# Nanobody substitutions against a DUF4806 domain-containing protein

The target is a DUF4806 domain-containing protein from Cardiocondyla obscurior, possibly just one domain of it.

Target sequence: MNRKMDIIINMLSNGRANQNVLNMNNDYSLLPEFPLKNIKELNDFQHQLQRNVQIRKQFVSIQMYIFYFYLQKNKISIIGGTSYANKVQNIFKYILTDTLCLRLSWTGLKGTTAIKDTAIATIVTDYVTCVEQCTLDDVRKIIQEWLRHAGDRVKYQQNKS

Starting nanobody (numbered sequentially, not by an antibody scheme): QVQLQESGGGLVQPGGSLRLSCAASGSTISKYTMGWYRQAPGKQREQVATIKPDGGAAYADSVKGRFTISRDNAKNTVYLQMNSLKPEDTAVYYCNAIRLSDLLIEPTSWGQGTQVTVSS

Co-folded model of the target and the binder:
Amino acid sequence: MNRKMDIIINMLSNGRANQNVLNMNNDYSLLPEFPLKNIKELNDFQHQLQRNVQIRKQFVSIQMYIFYFYLQKNKISIIGGTSYANKVQNIFKYILTDTLCLRLSWTGLKGTTAIKDTAIATIVTDYVTCVEQCTLDDVRKIIQEWLRHAGDRVKYQQNKS
Amino acid sequence: QVQLQESGGGLVQPGGSLRLSCAASGSTISKYTMGWYRQAPGKQREQVATIKPDGGAAYADSVKGRFTISRDNAKNTVYLQMNSLKPEDTAVYYCNAIRLSDLLIEPTSWGQGTQVTVSS
């Protein structure tokens, strides 16, 4: 079930990450088990991020690793692409289940839970805009689109069973 | 810890130009992603431009083609060239510095701001 987590753990155990990953803190023990599956887990993690700088540091660090893993798995060059969009999408895919995404929106419309002012969204947005050539609004648009299409992704997964 | 001081604001007519400066001290900015933000009365602070250590820049849609961010690492200074100014550009402009090595992404360094007023 957590095939991506197993790959990440194996890469950390074998020390085969690129040099940028080698400079990262390999301790992620303060982070919850991703992906988050429901609103309670989301709120618990939000609360942890607000109160603990070490959890924030680990969350930033693991985002670097998620992108490296994405590049390795897909054998993709980052030259000539919209790498910030792929980075945002892969982070959100890693940290949130699609069923949880169905319960979220940027502003909290139609009975959904708002994500725009959460520590989770802020830290992802700040990280991506720090390392990619994009603005906060560019990242916001990608997040909104990812959440809006969660239902389509759930239907696609169901059609493969 | 880096300290930032904005300057270059003022009163200008619509269609005019201004160049803002952000002088840094206490640390070199060569490894920082620098940004310009603005806040109009009663509104939330918004990012208008950002520039990475390697010079890669990005802009808000509202200022694309009119504003240019640049950096001079030798002078430890970041600039915002603002052309074709509109009344809606009226705001206090702030610069900001952030780098990944601190792993605290929340804004760690802000300047005091410089007022830009665009009116006839």
């Amino acid at each position: 079930m957590n095939r991506k987590m197993d790959i990440i753990i194996n890469m950390l155990s074998n020390g085969r990450a690129n040099q940028n990953v080698l400079n990262m803190n390999n301790d992620y023990s303060l982070l919850p088990e991703f992906p988050l599956k429901n609103i309670k887990e989301l709120n618990d993690f939000q609360h942890q991020l607000q109160r603990n700088v070490q959890i924030r540091k680990q969350f930033v660090s693991i985002q670097m690793y998620i992108f490296y893993f994405y590049l390795q798995k897909n054998k993709i060059s980052i030259i000539g692409g919209t790498s910030y969009a792929n980075k945002v999408q892969n982070i959100f895919k890693y940290i949130l289940t699609d069923t949880l995404c169905l319960r979220l929106s940027w502003t909290g419309l139609k009975g959904t839970t708002a994500i725009k002012d959460t520590a989770i969204a802020t830290i992802v947005t700040d990280y991506v805009t720090c390392v990619e050539q994009c603005t906060l609004d560019d990242v916001r648009k990608i997040i909104q689109e990812w959440l809006r299409h969660a239902g389509d992704r759930v239907k696609y997964q169901q059609n493969k069973s | 810890q880096v300290q930032l001081q904005e300057s270059g604001g003022g009163l200008v007519q619509p269609g005019g130009s201004l160049r803002l400066s952000c002088a840094a001290s206490g640390s070199t900015i060569s490894k920082y992603t620098m940004g310009w933000y603005r806040q109009a009365p009663g509104k939330q602070r918004e990012q208008v431009a950002t520039i990475k250590p390697d010079g890669g820049a990005a802009y808000a849609d509202s200022v694309k083609g009119r504003f240019t961010i640049s950096r001079d690492n030798a002078k430890n200074t970041v600039y915002l060239q603002m052309n074709s100014l509109k009344p809606e550009d009226t705001a206090v402009y702030y610069c900001n510095a952030i780098r990944l090595s601190d792993l605290l992404i929340e804004p760690t360094s802000w300047g005091q701001g410089t007022q830009v007023t665009v009116s006839s």

Nothing here is measured: every structure and every effect on binding is a computed prediction.

## I105L

The starting design is our first reference. Its I105, in CDR3, has no steady contact with the target. Following I105L, the complex shows essentially unchanged predicted binding. The leucine only grazes target K57, and binder K52 stops packing against target Q133. Swapping isomers seems to matter little here, so the reference stays.

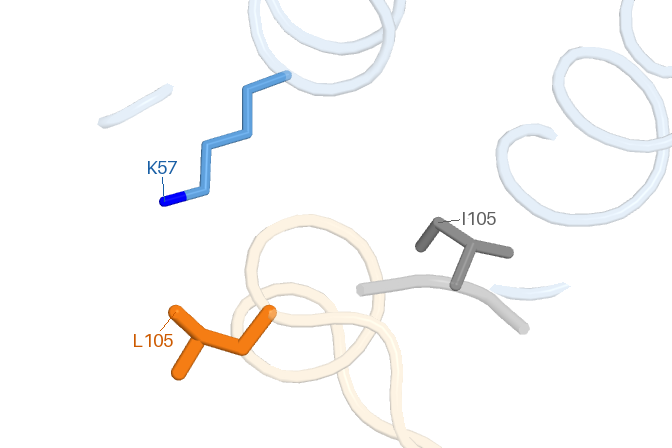
I105L near target K57, with the old binder laid onto the new pose; the old side chain is gray, the new one orange and target residues blue. In every panel, a dashed line is a polar contact in that particular model; the discussion ignores those that don't recur across predictions.

## K52M

Binder K52, in CDR2, packs against target loop residues E132 and Q133. For K52M, the predicted call is binding greatly weakened relative to the reference. No reliable pose emerges, so there are no new contacts to read. Methionine keeps the length but drops the positive charge beside E132, which may matter in this background. We keep lysine.

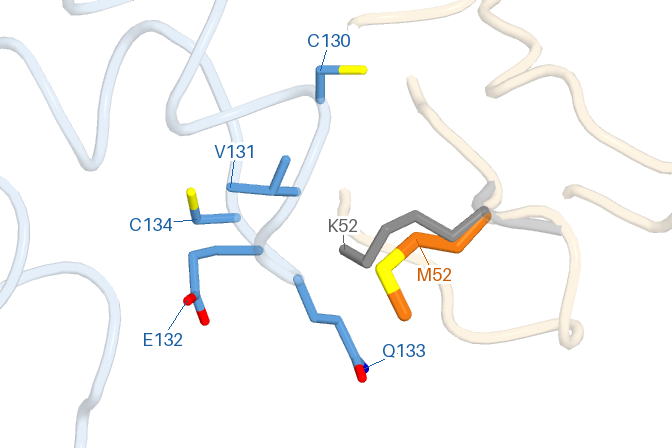
K52M beside target C130 through C134, with the variant laid onto the earlier design's pose.

## I98S and L104V

In CDR3, I98 brushes target C130, and L104 brushes target V53 and R56. With both substitutions applied, binding is predicted to be reduced. The variant has no dependable placement and is dropped. Both changes remove hydrophobic bulk, but either could be responsible.

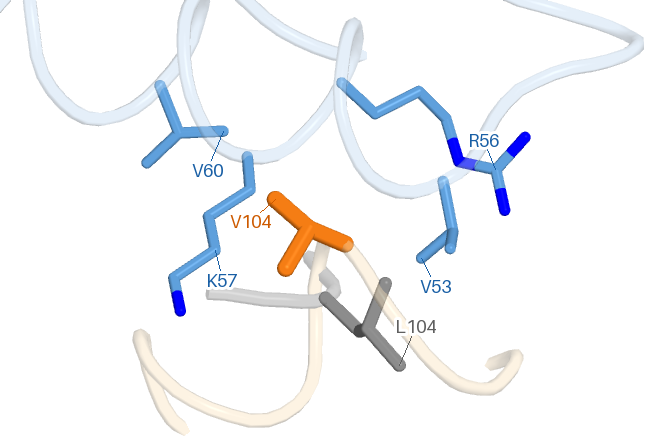
L104V with target V53, R56, K57 and V60.

## D54N and A57T

Both sit in CDR2: D54 has no lasting target contact, while A57 hydrogen-bonds through its backbone to target Q133. The binder bearing D54N and A57T is expected to stick worse than the reference. Its pose is uncertain. A branched threonine might disturb that backbone bond, though the lost charge at 54 could also be the cause. Neither is kept.

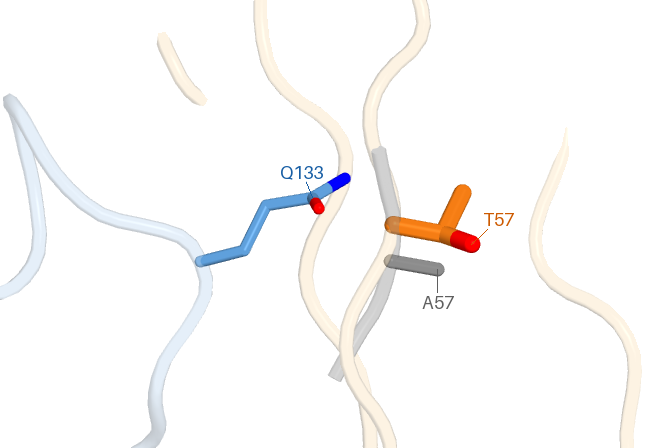
A57T next to target Q133.

## Y59W and D102S

Y59 in CDR2 lightly touches target T135, and D102 in CDR3 holds no steady contact. If the binder is given both substitutions, it is predicted to bind worse. With no trustworthy pose, the larger ring and the lost charge cannot be judged separately. The reference stands.

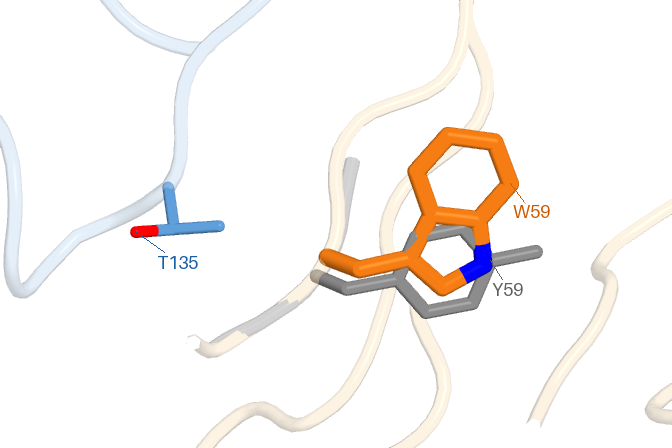
Y59W next to target T135.

## D102E

This substitution lengthens binder D102, which has no stable partner on the target, by one methylene. On D102E alone, predicted binding goes down. The complex does not settle convincingly, and the contacts offer no explanation. Aspartate stays.

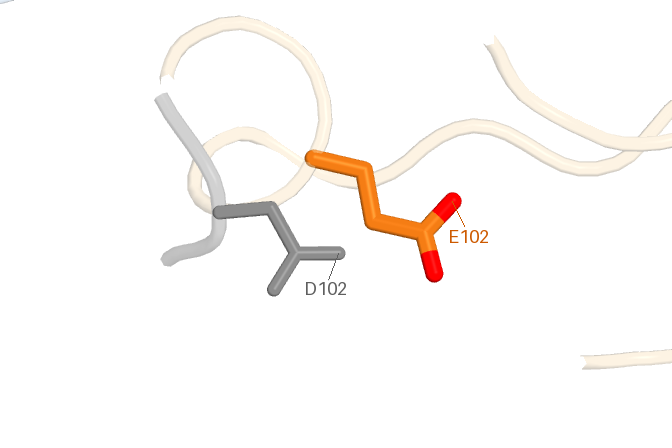
D102E, with no target residue close enough to be drawn.

## Y59I and I105V

Binder Y59 only skims target T135, and binder I105 lacks a steady contact. Following Y59I and I105V, the complex shows severely impaired predicted binding, without a credible pose. Both side chains shrink, and this pair alone cannot say which matters. It is set aside.

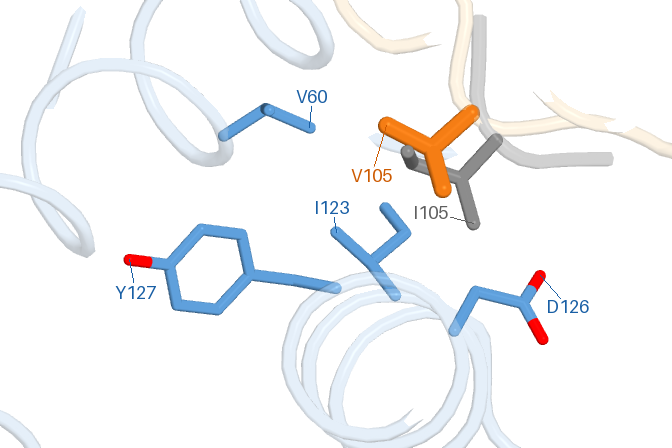
I105V with target V60, I123, D126 and Y127.

## L103T and L104I

These CDR3 leucines sit at the edge of contact, L103 by target V60 and L104 by target V53 and R56. The computed call for the pair is binding far weaker than the reference. No clear docking arrangement emerges. Adjacent beta-branched residues may restrict the loop's shape, though that is only an inference. Both leucines remain.

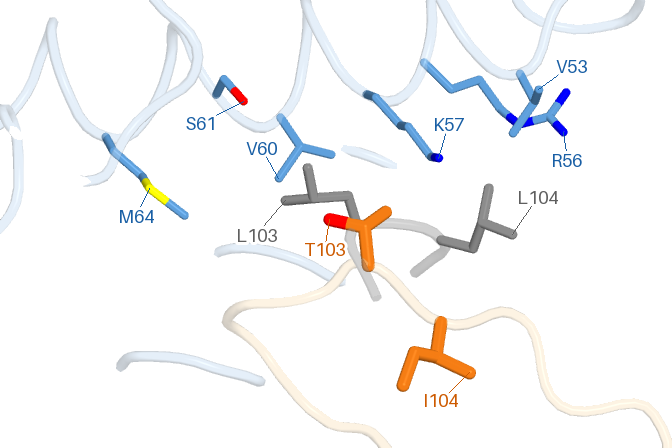
L103T and L104I by target V53, R56, K57, V60, S61 and M64, with the variant laid onto the earlier design's pose.

## I105V

Here binder I105, which has no consistent target contact, is shortened on its own. With I105V applied, predicted binding is sharply reduced, and the pose is unreliable. So valine suffices for a large loss without Y59I. Since leucine is tolerated, the position may need a longer aliphatic side chain, for a reason the reference's contacts do not show. Isoleucine stays.

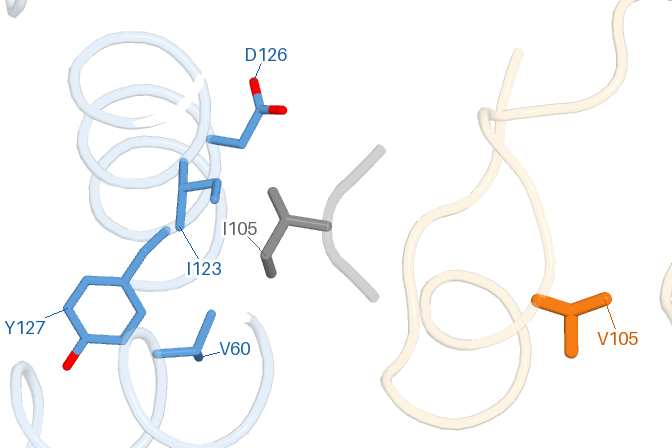
I105V by target V60, I123, D126 and Y127, with the variant laid onto the earlier design's pose.

## L104F

Binder L104 makes only glancing contact with target V53 and R56. The binder bearing L104F is predicted to stick worse than the reference. It cannot be placed with confidence, and it is dropped. Both variants with a branched replacement here also lose, so leucine's shape may suit the loop, although only phenylalanine is tested alone.

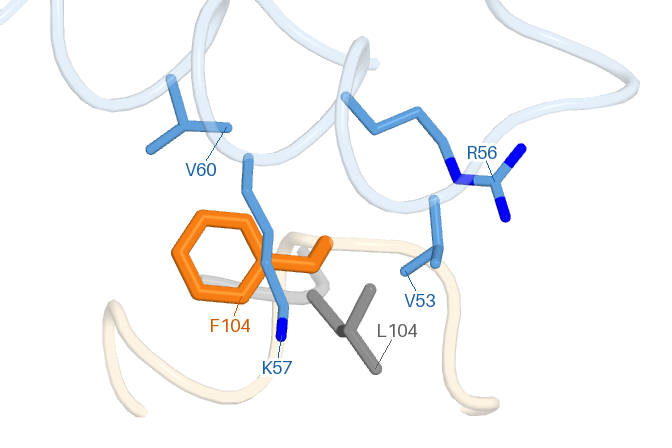
L104F with target V53, R56, K57 and V60.

## I105H

This variant puts an imidazole ring in place of binder I105, which makes no firm target contact. Given I105H, the binder is expected to bind far worse. No convincing pose results, and the reference is unchanged. Histidine is flat and polar, so the result fits the idea that 105 needs an aliphatic group about the size of leucine or isoleucine.

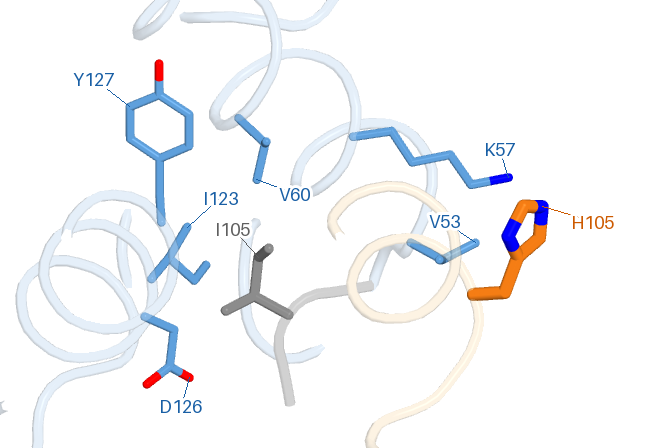
I105H by target V53, K57, V60, I123, D126 and Y127, with the variant laid onto the earlier design's pose.

## T33I

T33 in CDR1 hydrogen-bonds to the backbone of target C130. On T33I, predicted binding goes down steeply. The pose is too uncertain to inspect, but isoleucine has no hydroxyl, so it probably forfeits that bond while adding bulk against the target's main chain. Threonine is retained.

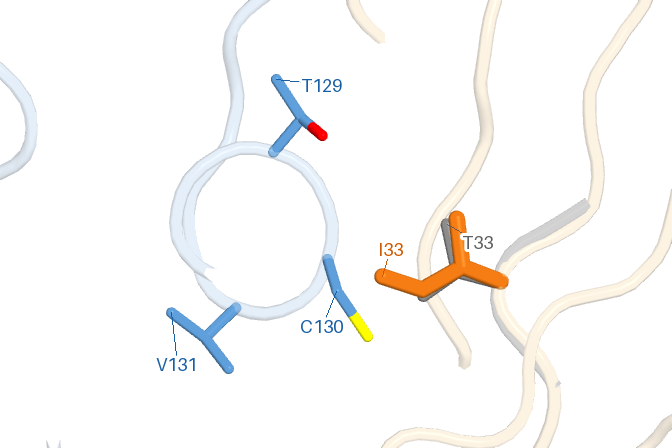
T33I by target T129, C130 and V131, with the variant laid onto the earlier design's pose.

## L103G

Binder L103 just reaches target V60, and glycine removes its side chain entirely. Following L103G, the complex shows improved predicted binding. G103 lightly touches target R56, K57 and V60, and binder I105 now packs against target Y127. Less bulk and a more flexible backbone plausibly let CDR3 settle against the target's helices. This variant becomes the reference.

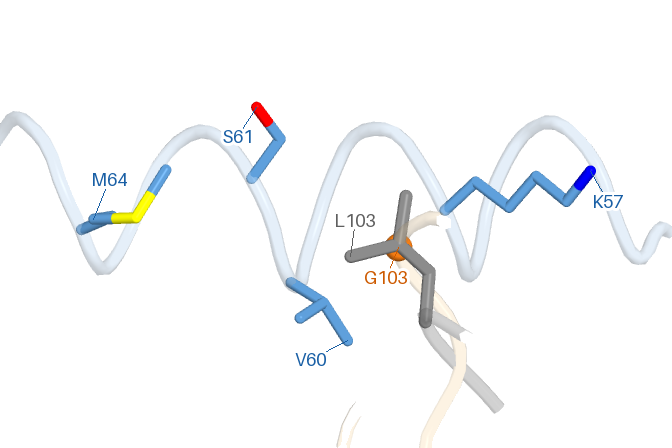
L103G with target K57, V60, S61 and M64.

## I98R

In the new reference, binder I98 packs against target C130. For I98R, the predicted call is improved binding. The arginine forms a salt bridge with target D126 and hydrogen-bonds to the D126 backbone and to target T129. Its long side chain likely carries a charged, hydrogen-bonding tip to polar groups that isoleucine cannot use. I98R is carried forward with L103G.

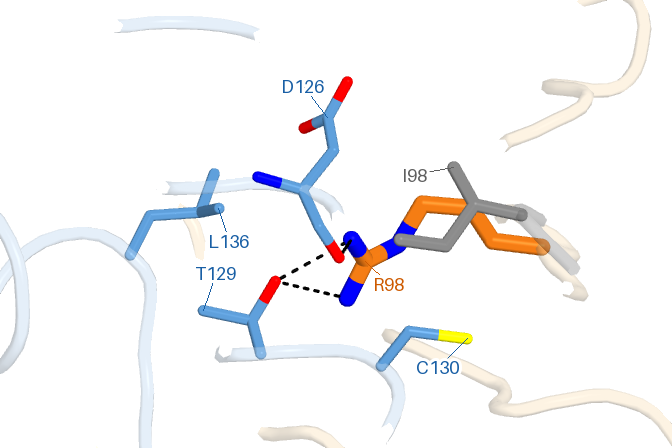
I98R with target D126, T129, C130 and L136.

## D102S and G103E

Binder D102 now grazes target K57, while G103 grazes target R56, K57, V60 and S61. With D102S and G103E applied, binding is predicted to be reduced. E103 packs against K57 and forms a salt bridge with it, and S102 has no steady contact. Elsewhere, binder L100 gains packing on target C130, but framework Y37 loses its packing on target L136.

A new salt bridge does not guarantee a gain. Giving up glycine's flexibility may cost more, though D102S could contribute too. The reference stays.

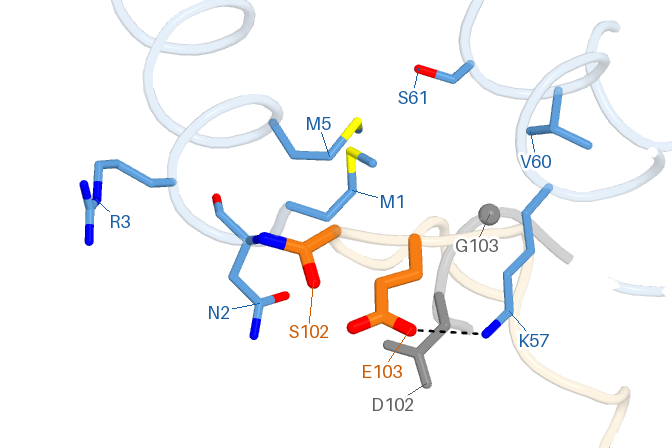
G103E and D102S with target M1, N2, R3, M5, K57, V60 and S61.

## D102E with R98 and G103 present

This substitution returns in a background where binder D102 lightly touches target K57. The binder bearing D102E is predicted to stick about as well as the reference. Glutamate likewise only brushes K57, so the extra reach appears to buy nothing. Its earlier penalty is absent here, but we keep aspartate.

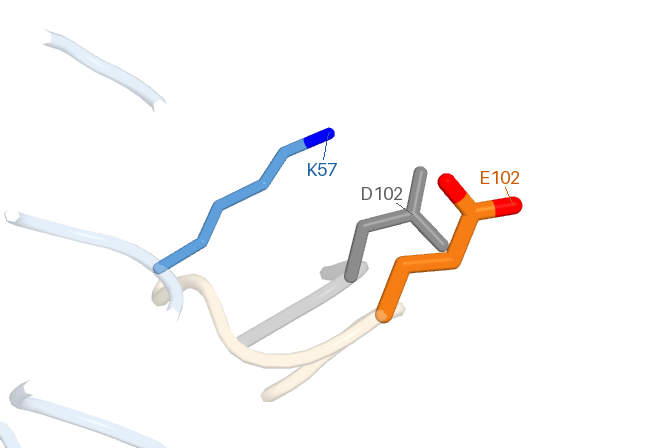
D102E near target K57.

## K52M and I105L

Binder K52 now hydrogen-bonds to the backbone of target V131 and packs against E132 and Q133. Binder I105 packs against target D126, Y127 and C130. If given K52M and I105L, the binder is predicted to bind better.

M52 loses the hydrogen bond but packs along V131, E132 and Q133, and L105 keeps isoleucine's partners. Binder L100 gains packing on target M64, while the Y37 contact with target L136 and the R98 salt bridge to target D126 disappear. Neither substitution can take the credit alone. Given the earlier K52M result, a better-seated CDR3 may be what makes lysine dispensable. Both are kept.

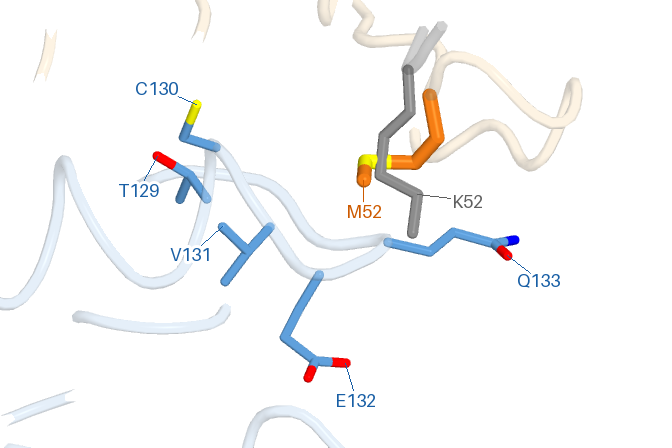
K52M with target T129, C130, V131, E132 and Q133.

## The resulting design

The best design carries K52M, I98R, L103G and I105L. It is predicted to bind far better than the start, with moderate confidence in the modelled interface.

Final sequence: QVQLQESGGGLVQPGGSLRLSCAASGSTISKYTMGWYRQAPGKQREQVATIMPDGGAAYADSVKGRFTISRDNAKNTVYLQMNSLKPEDTAVYYCNARRLSDGLLEPTSWGQGTQVTVSS

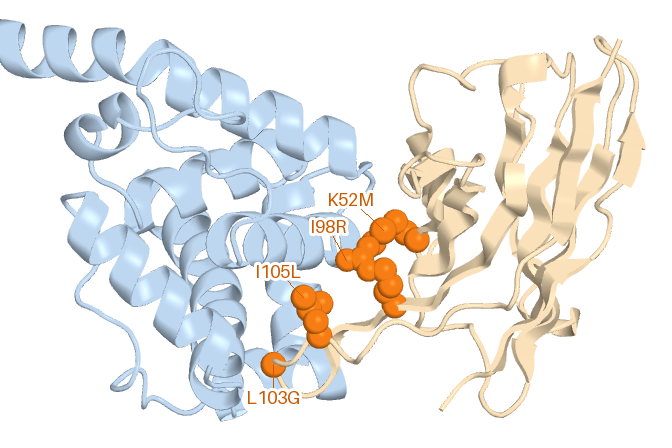
The whole final complex, with the target pale blue, the binder pale orange and side chains that differ from the start as orange spheres.

## What this target wants

The predictions favor a binder that covers the target's D126–C130 helical stretch and the loop after it. In CDR3, they favor arginine at 98, hydrogen-bonding to target D126 and T129, and leucine or isoleucine at 105, against target D126, Y127 and C130. Glycine suits 103, and leucine at 104 packs against target K57. Binder L100, never varied, adds hydrophobic contact with target M64 and Y127.

Outside CDR3, they favor threonine at 33 for its bond to the target C130 backbone. Position 52 lays a long side chain along the target loop, with methionine favored only alongside the CDR3 changes. Binder A57 and A58 hold target Q133 and C134. Framework Q47 engages target T135 and L136, and framework D61 pairs with target K141 despite lying near the like-charged D137. Of those CDR2 alanines and framework residues, only A57 is varied, and never alone.

The predictions argue against isoleucine at 33, valine or histidine at 105, and phenylalanine at 104, at least in the starting background. Placing glutamate at 102 or 103, near target K57, brings no predicted gain in the variants tried. Since K52M and D102E fare differently once CDR3 changes, recheck a substitution whenever the reference moves.